Scientist: The starting design is a nanobody against the interleukin-18-binding protein of a poxvirus (Chordopoxvirinae).

The target sequence is: MRILFLIAFMYGCVHPYVNADEIKCPNLNIVTSSGEFRCTGCVKFMPNFSYMYWLAKDMRSDEDAKFIEHLGEGIKEDETVSTIDGRIVTLQKVLHVTDTNKFDNYRFTCVLTTIDGVSKKNIWLK

The starting binder is: EVQLVESGGGVVQPGRSLRLSCAASGFTLRDYIMHWVRQAPGKGLEWIGNIFPKGVKFYNPSLKSLVTISRDDSTNTLYLQMNSLRAEDTAIYYCAKEILDLGDYGGLLRSLYWGKGTLVTVSS

Computed backbone of the complex, before any changes:
Amino acid sequence: MRILFLIAFMYGCVHPYVNADEIKCPNLNIVTSSGEFRCTGCVKFMPNFSYMYWLAKDMRSDEDAKFIEHLGEGIKEDETVSTIDGRIVTLQKVLHVTDTNKFDNYRFTCVLTTIDGVSKKNIWLK
Amino acid sequence: EVQLVESGGGVVQPGRSLRLSCAASGFTLRDYIMHWVRQAPGKGLEWIGNIFPKGVKFYNPSLKSLVTISRDDSTNTLYLQMNSLRAEDTAIYYCAKEILDLGDYGGLLRSLYWGKGTLVTVSS
Repeated sequence: MRILFLIAFMYGCVHPYVNADEIKCPNLNIVTSSGEFRCTGCVKFMPNFSYMYWLAKDMRSDEDAKFIEHLGEGIKEDETVSTIDGRIVTLQKVLHVTDTNKFDNYRFTCVLTTIDGVSKKNIWLK
Repeated sequence: EVQLVESGGGVVQPGRSLRLSCAASGFTLRDYIMHWVRQAPGKGLEWIGNIFPKGVKFYNPSLKSLVTISRDDSTNTLYLQMNSLRAEDTAIYYCAKEILDLGDYGGLLRSLYWGKGTLVTVSS
């Protein structure tokens, strides 16, 4: 028996509008430093269900991407740090890859889910 | 093989509550982002909410006071509790598993595996 797969557009369908605010949130940015990937994103004021997380995909495998908590030792995701500056909430989430041999063929994805939609950015160890 | 089977739909009177179930097989439910979505007759899809592996939940703001998502990891089952049902809650209700790897296809898109749906009719 074959499983029927459906693809749907999700968060965009339920988010009504964007305020005409001069302040804009830039796209996700990832800065690398000494085995760390620091993802930075932002939401406009009233960010009542934003969620930032990392995913990892073994590019040699057919398996789907996984949350960092499911990958065992050698990799760690910090808690999200948020700061408020006026009408902008800045979110940061750091991924630590300590076993670079184990994860050498992985793609890492920073995801920011907000009421307005989903932003993603990929990065590699190399 | 991945399967999602919704149940618990049927005809229900306005003002009543209903709990829908989604039995998952072929994958561990708590390892994925799971969603509930509905489609009223002649309408587009309406997202209800989701639940993340760590149990964090997000809801459509217009439905937040009426619905609760939960799961039972021991039975690999997702639930949708709906309260104070109204005629406009008549719809086919789907559970869905999020596909996390979309390659470089980004923006606002998410890819979902859909169940077959269960019909809820709210009628006097």

How does it sit?

Colleague: All structures and outcomes here are computed, so real binding may differ. Numbering is sequential along each chain, with no antibody scheme.

The binder's CDR2 lays Phe52, Val56 and Phe58 across an aromatic patch formed by target Phe49, Tyr51, Tyr53 and Phe67, while its Lys54 pairs with target Glu69. CDR1 meets target Phe67 and His70. In CDR3, Leu100 rests against target Leu55, and Asp101 forms salt bridges with target Lys57 and Arg107. Each step modifies the best binder so far, the baseline.

Scientist: Take p.Asp31His in CDR1 and p.Leu102Ile in CDR3. Asp31 rests on target His70, and Leu102 grazes target Lys120. Is the binder predicted to stick better?

Colleague: Yes, predicted binding improves, and both replacements enter the baseline. His31 keeps the contact with target His70, while Ile102 settles against target Lys120. Isoleucine may fit the lysine's hydrocarbon stem better, but either replacement could be responsible.

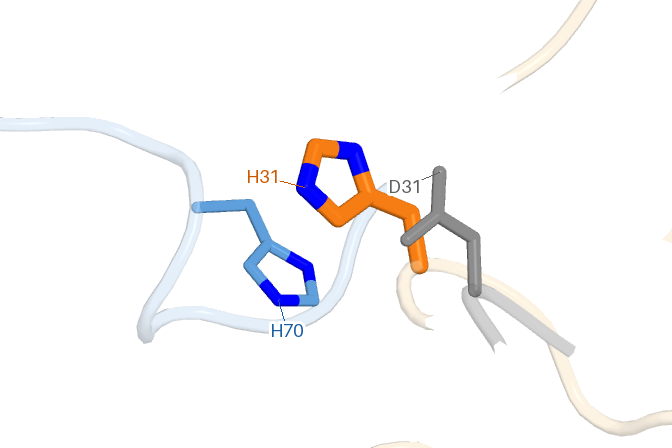
Binder p.Asp31His beside target His70, with the old side chain gray, the new one orange and the target blue. Each close-up shows one of several predicted models, with close polar atoms joined by dashes; the text counts only contacts that most of the models share.

Scientist: In CDR3, Gly106 just brushes target Val118. Is the binder expected to be worse after p.Gly106Val?

Colleague: No, it is predicted to bind about the same, so the baseline stays. Val106 meets target Ser119, but contacts elsewhere are both gained and lost, perhaps cancelling out.

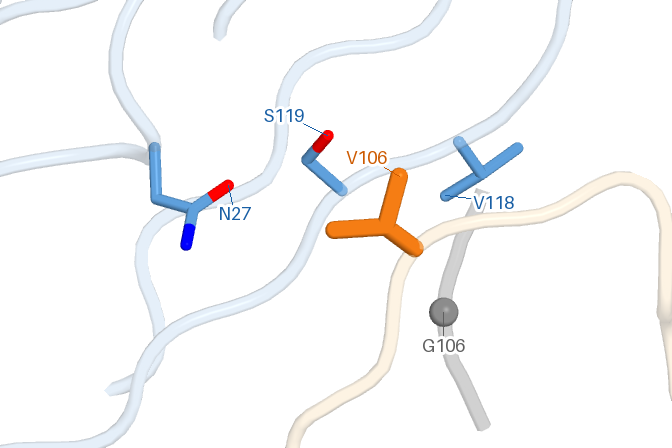
Binder p.Gly106Val with target Asn27, Val118 and Ser119, the old binder overlaid on the new pose.

Scientist: Is p.Gly103Tyr with p.Gly107Lys a predicted gain, loss or neutral? In CDR3, Gly103 skims target Lys120, and Gly107 shares a backbone hydrogen bond with target Val118.

Colleague: A predicted loss, and neither is kept. Tyr103 finds no steady partner, while Lys107 loses the hydrogen bond and only grazes target Asp116 and Gly117. The pose shifts, suggesting that the loop accommodates this bulky pair poorly.

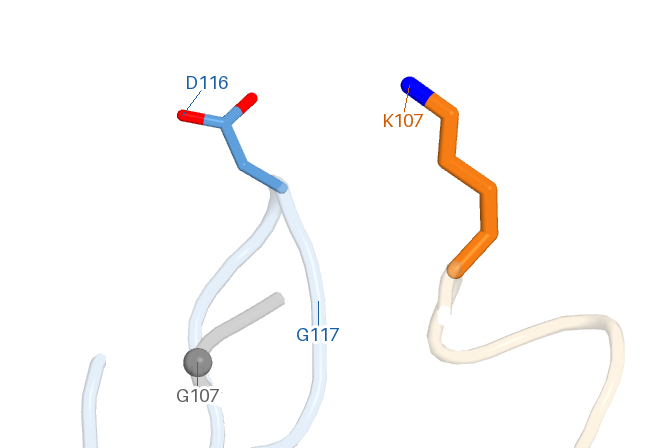
Binder p.Gly107Lys with target Asp116 and Gly117, the old binder overlaid on the new pose.

Scientist: Do p.Pro53Ile in CDR2 and p.Leu109Val and p.Ser111Leu in CDR3 improve modelled binding? Pro53 lies against target Phe67 and His70, Leu109 touches target Ala8, and Ser111 brushes target Phe5 and Leu6.

Colleague: No, modelled binding is far worse, and the baseline holds. Ile53 touches target Phe67 and Glu69, Val109 grazes target Ile7, and Leu111 meets target Phe5. Binder Phe52 and Lys54 both lose packing, so proline's rigidity may help position its neighbours, though its effect is not isolated.

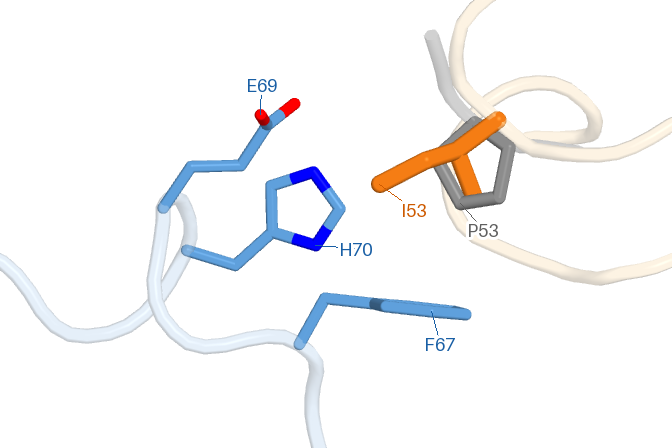
Binder p.Pro53Ile with target Phe67, Glu69 and His70.

Scientist: Consider p.His31Asn and p.His35Thr in CDR1, p.Asn50Trp in CDR2 and p.Tyr105Val in CDR3. His31, His35 and Tyr105 touch target His70, Phe9 and Leu6 respectively, while Asn50 has no steady partner. Is predicted binding worse?

Colleague: Yes, the prediction is much worse, and all four are dropped. Asn31 still meets target His70, and Trp50 reaches target Phe9 and Thr113, but Thr35 and Val105 lose contact. Removing rings may cost packing, or tryptophan may be too bulky here.

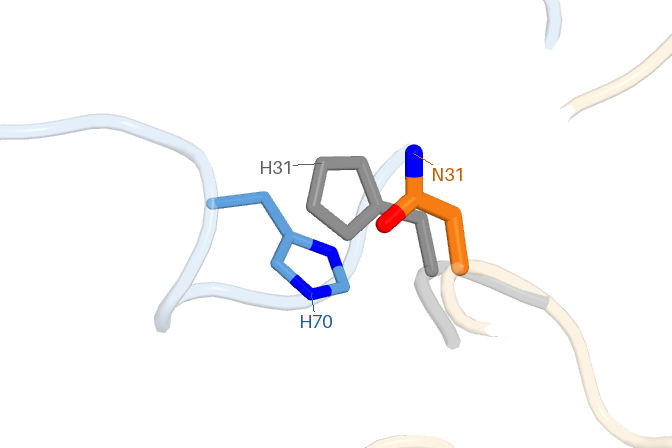
Binder p.His31Asn beside target His70.

Scientist: How would you label p.Asn50Leu together with p.Gly103Pro, p.Asp104Glu and p.Gly106Val in CDR3? Asn50 and Asp104 have no steady contacts in the baseline, and the glycines lightly touch target Lys120 and Val118 respectively.

Colleague: A predicted gain, and all four carry forward. Only Glu104 makes a steady contact, lying against target Lys120. Elsewhere, binder Phe52 trades target Phe67 for Thr113. Glutamate's longer reach or a loop stiffened by proline could help, but the contributions cannot be separated.

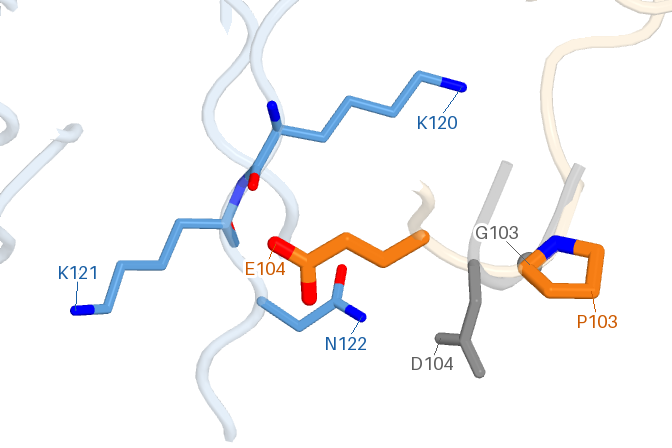
Binder p.Asp104Glu and p.Gly103Pro with target Lys120, Lys121 and Asn122.

Scientist: Binder Pro53 now rests on target Phe67, and Leu108 in CDR3 on target Gly117. Should p.Pro53Tyr with p.Leu108His make it stick better?

Colleague: No, predicted binding weakens, so neither stays. The new tyrosine touches target Phe67, Glu69 and His70, and His108 hydrogen-bonds to the backbone of target Val118. However, binder Lys54 and Glu104 lose their packing against target Glu69 and Lys120, which may outweigh those additions.

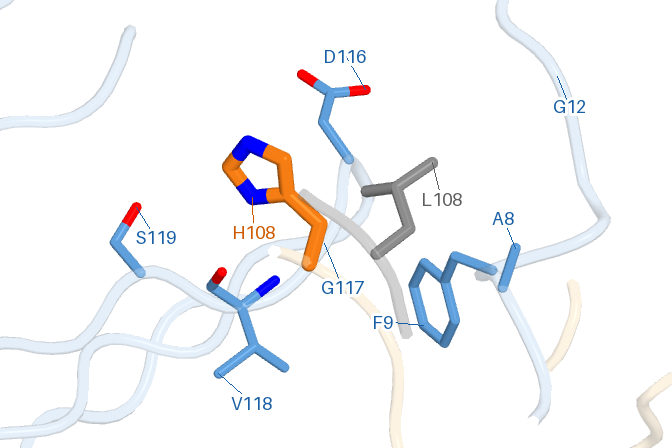
Binder p.Leu108His with target residues including Asp116, Gly117, Val118 and Ser119.

Scientist: Is the prediction worse after p.Arg30Glu and p.Ile33Leu in CDR1, p.Val56Leu in CDR2 and p.Leu112His in CDR3? Ile33 contacts target Tyr53 and Phe67, and Val56 target Tyr51. Arg30 grazes target His70, and Leu112 the target's N-terminal stretch.

Colleague: Yes, computed binding is far worse, leaving the baseline unchanged. Leu33 loses target Tyr53, Leu56 keeps target Tyr51, and Glu30 and His112 remain marginal. The pose moves, breaking binder Asp101's salt bridge to target Lys57. The aromatic patch may be sensitive to side-chain branching, although the charge reversal could also matter.

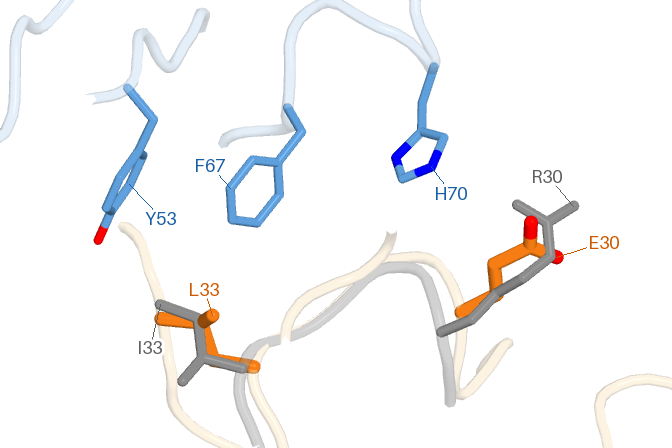
Binder p.Ile33Leu and p.Arg30Glu with target Tyr53, Phe67 and His70.

Scientist: Gain, loss or neutral for p.Phe58Ser with p.Leu100Asn? Phe58 covers target Phe49, Ser50, Tyr51 and Thr113. Leu100 touches target Leu55, Ala65 and Phe67, and its backbone bonds to target Asp64.

Colleague: A predicted loss, so both are discarded. The pose shifts and Ser58 has no steady contact. Asn100 retains target Leu55 and hydrogen-bonds to the backbone of target Ala65. These polar side chains probably cover the largely hydrophobic surface less well.

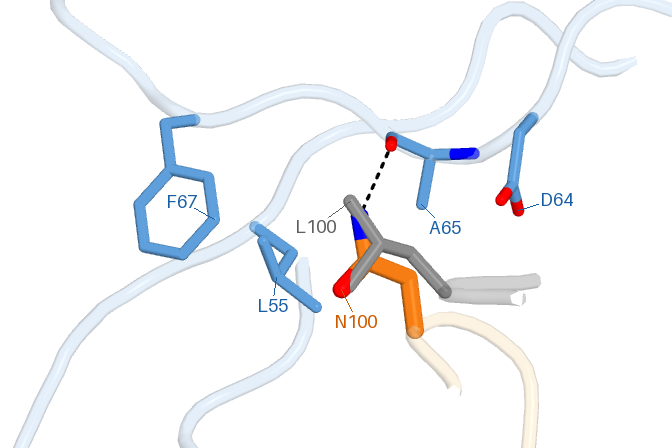
Binder p.Leu100Asn with target Leu55, Asp64, Ala65 and Phe67.

Scientist: Binder Phe52 sits against target Tyr51, Tyr53 and Thr113. Does p.Phe52Tyr strengthen predicted binding?

Colleague: No, the prediction stays roughly level, and the baseline keeps phenylalanine. Tyr52 holds both target tyrosines and hydrogen-bonds to target Thr113. Binder Lys54 loses its salt bridge to target Glu69, possibly offsetting that bond.

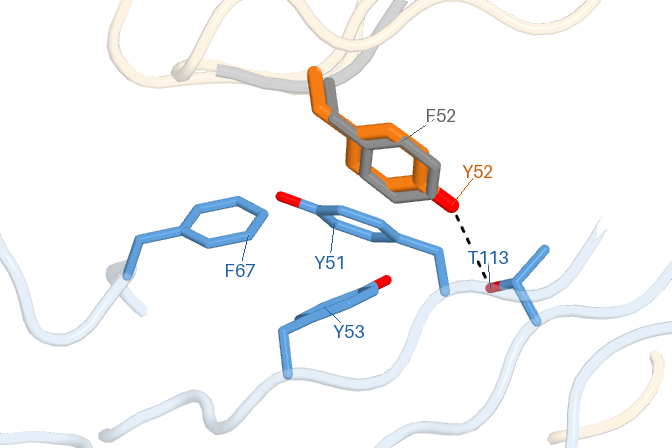
Binder p.Phe52Tyr with target Tyr51, Tyr53, Phe67 and Thr113.

Scientist: Would p.Tyr105Ser, p.Gly107Lys and p.Arg110Lys in CDR3 be expected to make a worse binder? Tyr105 currently has no steady contact, Gly107 skims target Val118, and Arg110 lies against that valine and hydrogen-bonds to target Thr113.

Colleague: Yes, it is predicted to bind worse, and none is kept. Ser105 gains a backbone bond with target Val118, Lys107 only brushes target Asp116 and Gly117, and Lys110 disengages. The pose shifts and CDR2 loses several contacts. Lys107 again accompanies a loss, which makes it a suspect without proving it the cause.

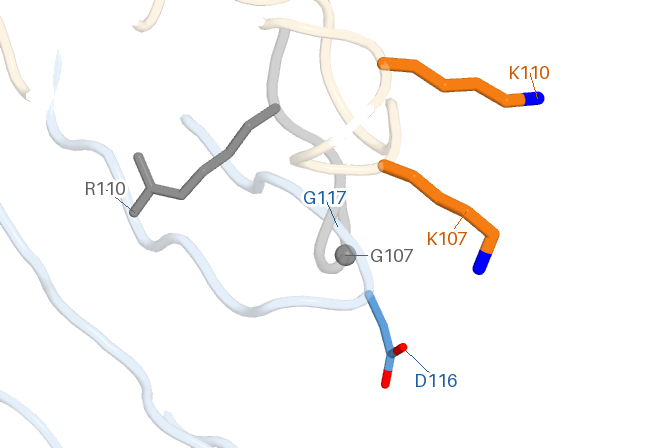
Binder p.Arg110Lys and p.Gly107Lys with target Asp116 and Gly117, the old binder overlaid on the new pose.

Scientist: Classify p.Pro53Glu, p.Phe58Tyr and p.Tyr59Phe in CDR2, plus p.Tyr105Arg. Pro53 touches target Phe67, Phe58 spans target Phe49, Ser50, Tyr51 and Thr113, Tyr59 grazes target Phe49, and Tyr105 lacks a steady partner.

Colleague: A large predicted loss, so the baseline stands. In a shifted pose, Glu53 keeps target Phe67 but sits near target Glu69. Tyr58 retains only target Phe49 and Tyr51, Phe59 disengages, and Arg105 hydrogen-bonds to target Asn27. Repulsion between the glutamates is one plausible contributor.

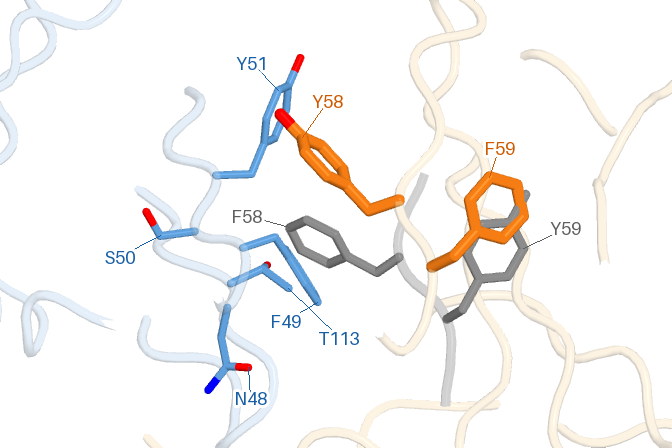
Binder p.Phe58Tyr and p.Tyr59Phe with target Asn48, Phe49, Ser50, Tyr51 and Thr113.

Scientist: Does p.Arg110Gly alone improve modelled binding? Binder Arg110 still contacts target Thr113 and Val118.

Colleague: Yes, modelled binding improves, and this becomes the baseline. Gly110 has no steady contact, but the pose changes. Binder Glu104 makes a backbone bond with target Lys120, Tyr105 hydrogen-bonds to the backbone of target Asp116, and Phe52 regains target Phe67 while losing Thr113. Glycine's small size or flexibility may let CDR3 settle along the target's strand.

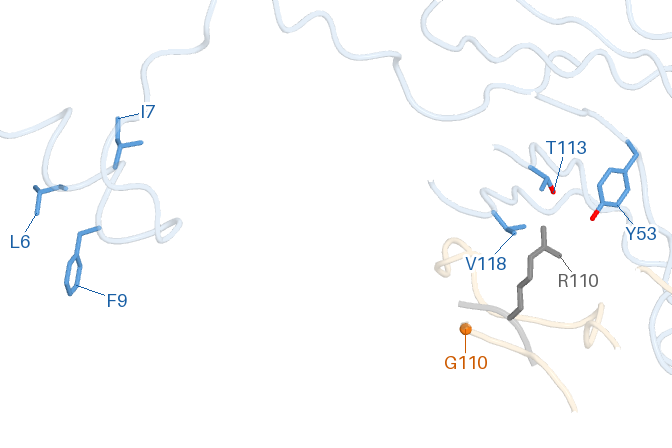
Binder p.Arg110Gly with target residues including Tyr53, Thr113 and Val118.

Scientist: Binder Asp101 bridges to target Lys57 and Arg107, and its backbone bonds to target Asp64, whose like charge lies close. Is predicted binding worse after p.Asp101Glu?

Colleague: No, the prediction is about the same, and aspartate stays. The pose shifts, and Glu101 keeps only the bridge to target Arg107. Binder Tyr32 gains a hydrogen bond to target Asp64 as binder Leu100 loses one. Reduced repulsion may balance the lost bridge.

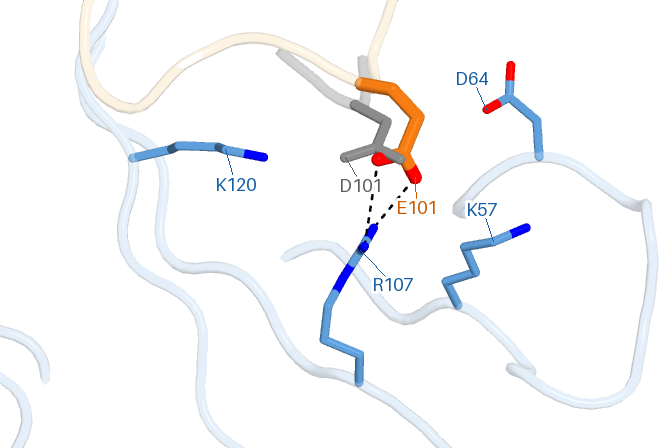
Binder p.Asp101Glu with target Lys57, Asp64, Arg107 and Lys120, the old binder overlaid on the new pose.

Scientist: What label fits p.Ile33Pro, p.Asp101Glu and p.Gly107Pro together? Ile33 rests on target Tyr53 and Phe67, Asp101 has the same partners as before, and Gly107 brushes target Asp116 and Gly117.

Colleague: A predicted gain, and all three are kept. Pro33 retains target Phe67, Glu101 bridges to target Arg107 and Lys120, and Pro107 keeps glycine's light contacts. Since the glutamate alone is neutral, one or both prolines probably contribute, perhaps by shaping the loops so that it reaches both charges.

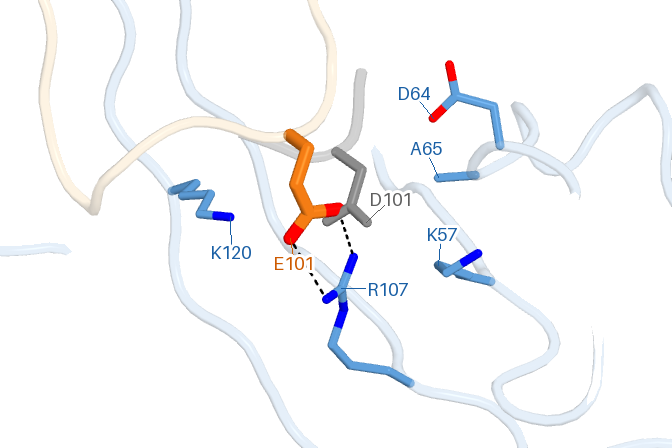
Binder p.Asp101Glu with target Lys57, Asp64, Ala65, Arg107 and Lys120.

Scientist: Which design comes out best overall?

Colleague: That one, which is predicted to bind far better than the start, with a confidently modelled interface. It carries p.Asp31His, p.Ile33Pro, p.Asn50Leu, p.Asp101Glu, p.Leu102Ile, p.Gly103Pro, p.Asp104Glu, p.Gly106Val, p.Gly107Pro and p.Arg110Gly.

Its sequence is: EVQLVESGGGVVQPGRSLRLSCAASGFTLRHYPMHWVRQAPGKGLEWIGLIFPKGVKFYNPSLKSLVTISRDDSTNTLYLQMNSLRAEDTAIYYCAKEILEIPEYVPLLGSLYWGKGTLVTVSS

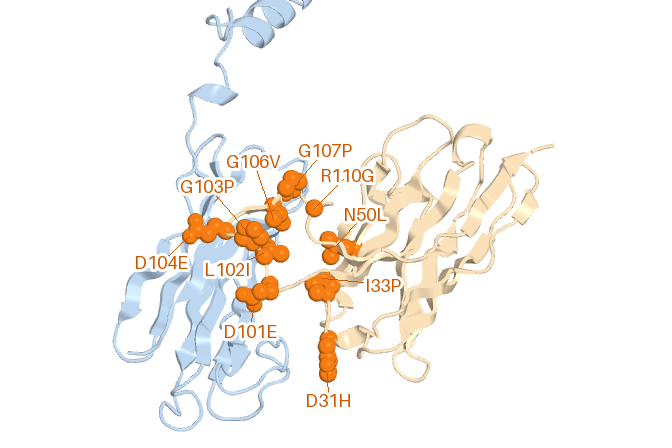
The whole final complex, with the target pale blue, the binder pale orange and side chains that differ from the start as orange spheres.

Scientist: So what does this target want from a binder?

Colleague: The predictions favor hydrophobic cover for target Phe49, Tyr51, Tyr53 and Phe67. The binder supplies aromatic rings at 47, 52 and 58, supported by Pro33, Leu50, Pro53 and Val56. Around that patch, binder His31 meets target His70, Tyr32 bonds to target Asp64, Lys54 lies against target Glu69, and Leu100 covers target Leu55.

They also favor an acidic residue at binder 101 facing target Arg107, and a CDR3 that follows target Asp116 through Lys120 using backbone hydrogen bonds from binder 102, 104, 106 and 108. Glycine at binder 110 is the only replacement that helps in isolation, while prolines at 33, 103 and 107 belong to favorable combinations.

In the binder, the predictions argue against replacing Pro53, especially with an acid near target Glu69, against lysine at 107, and against small polar residues at 58 and 100. Each of those cautions comes from combined replacements, so the blame on any single position remains an inference.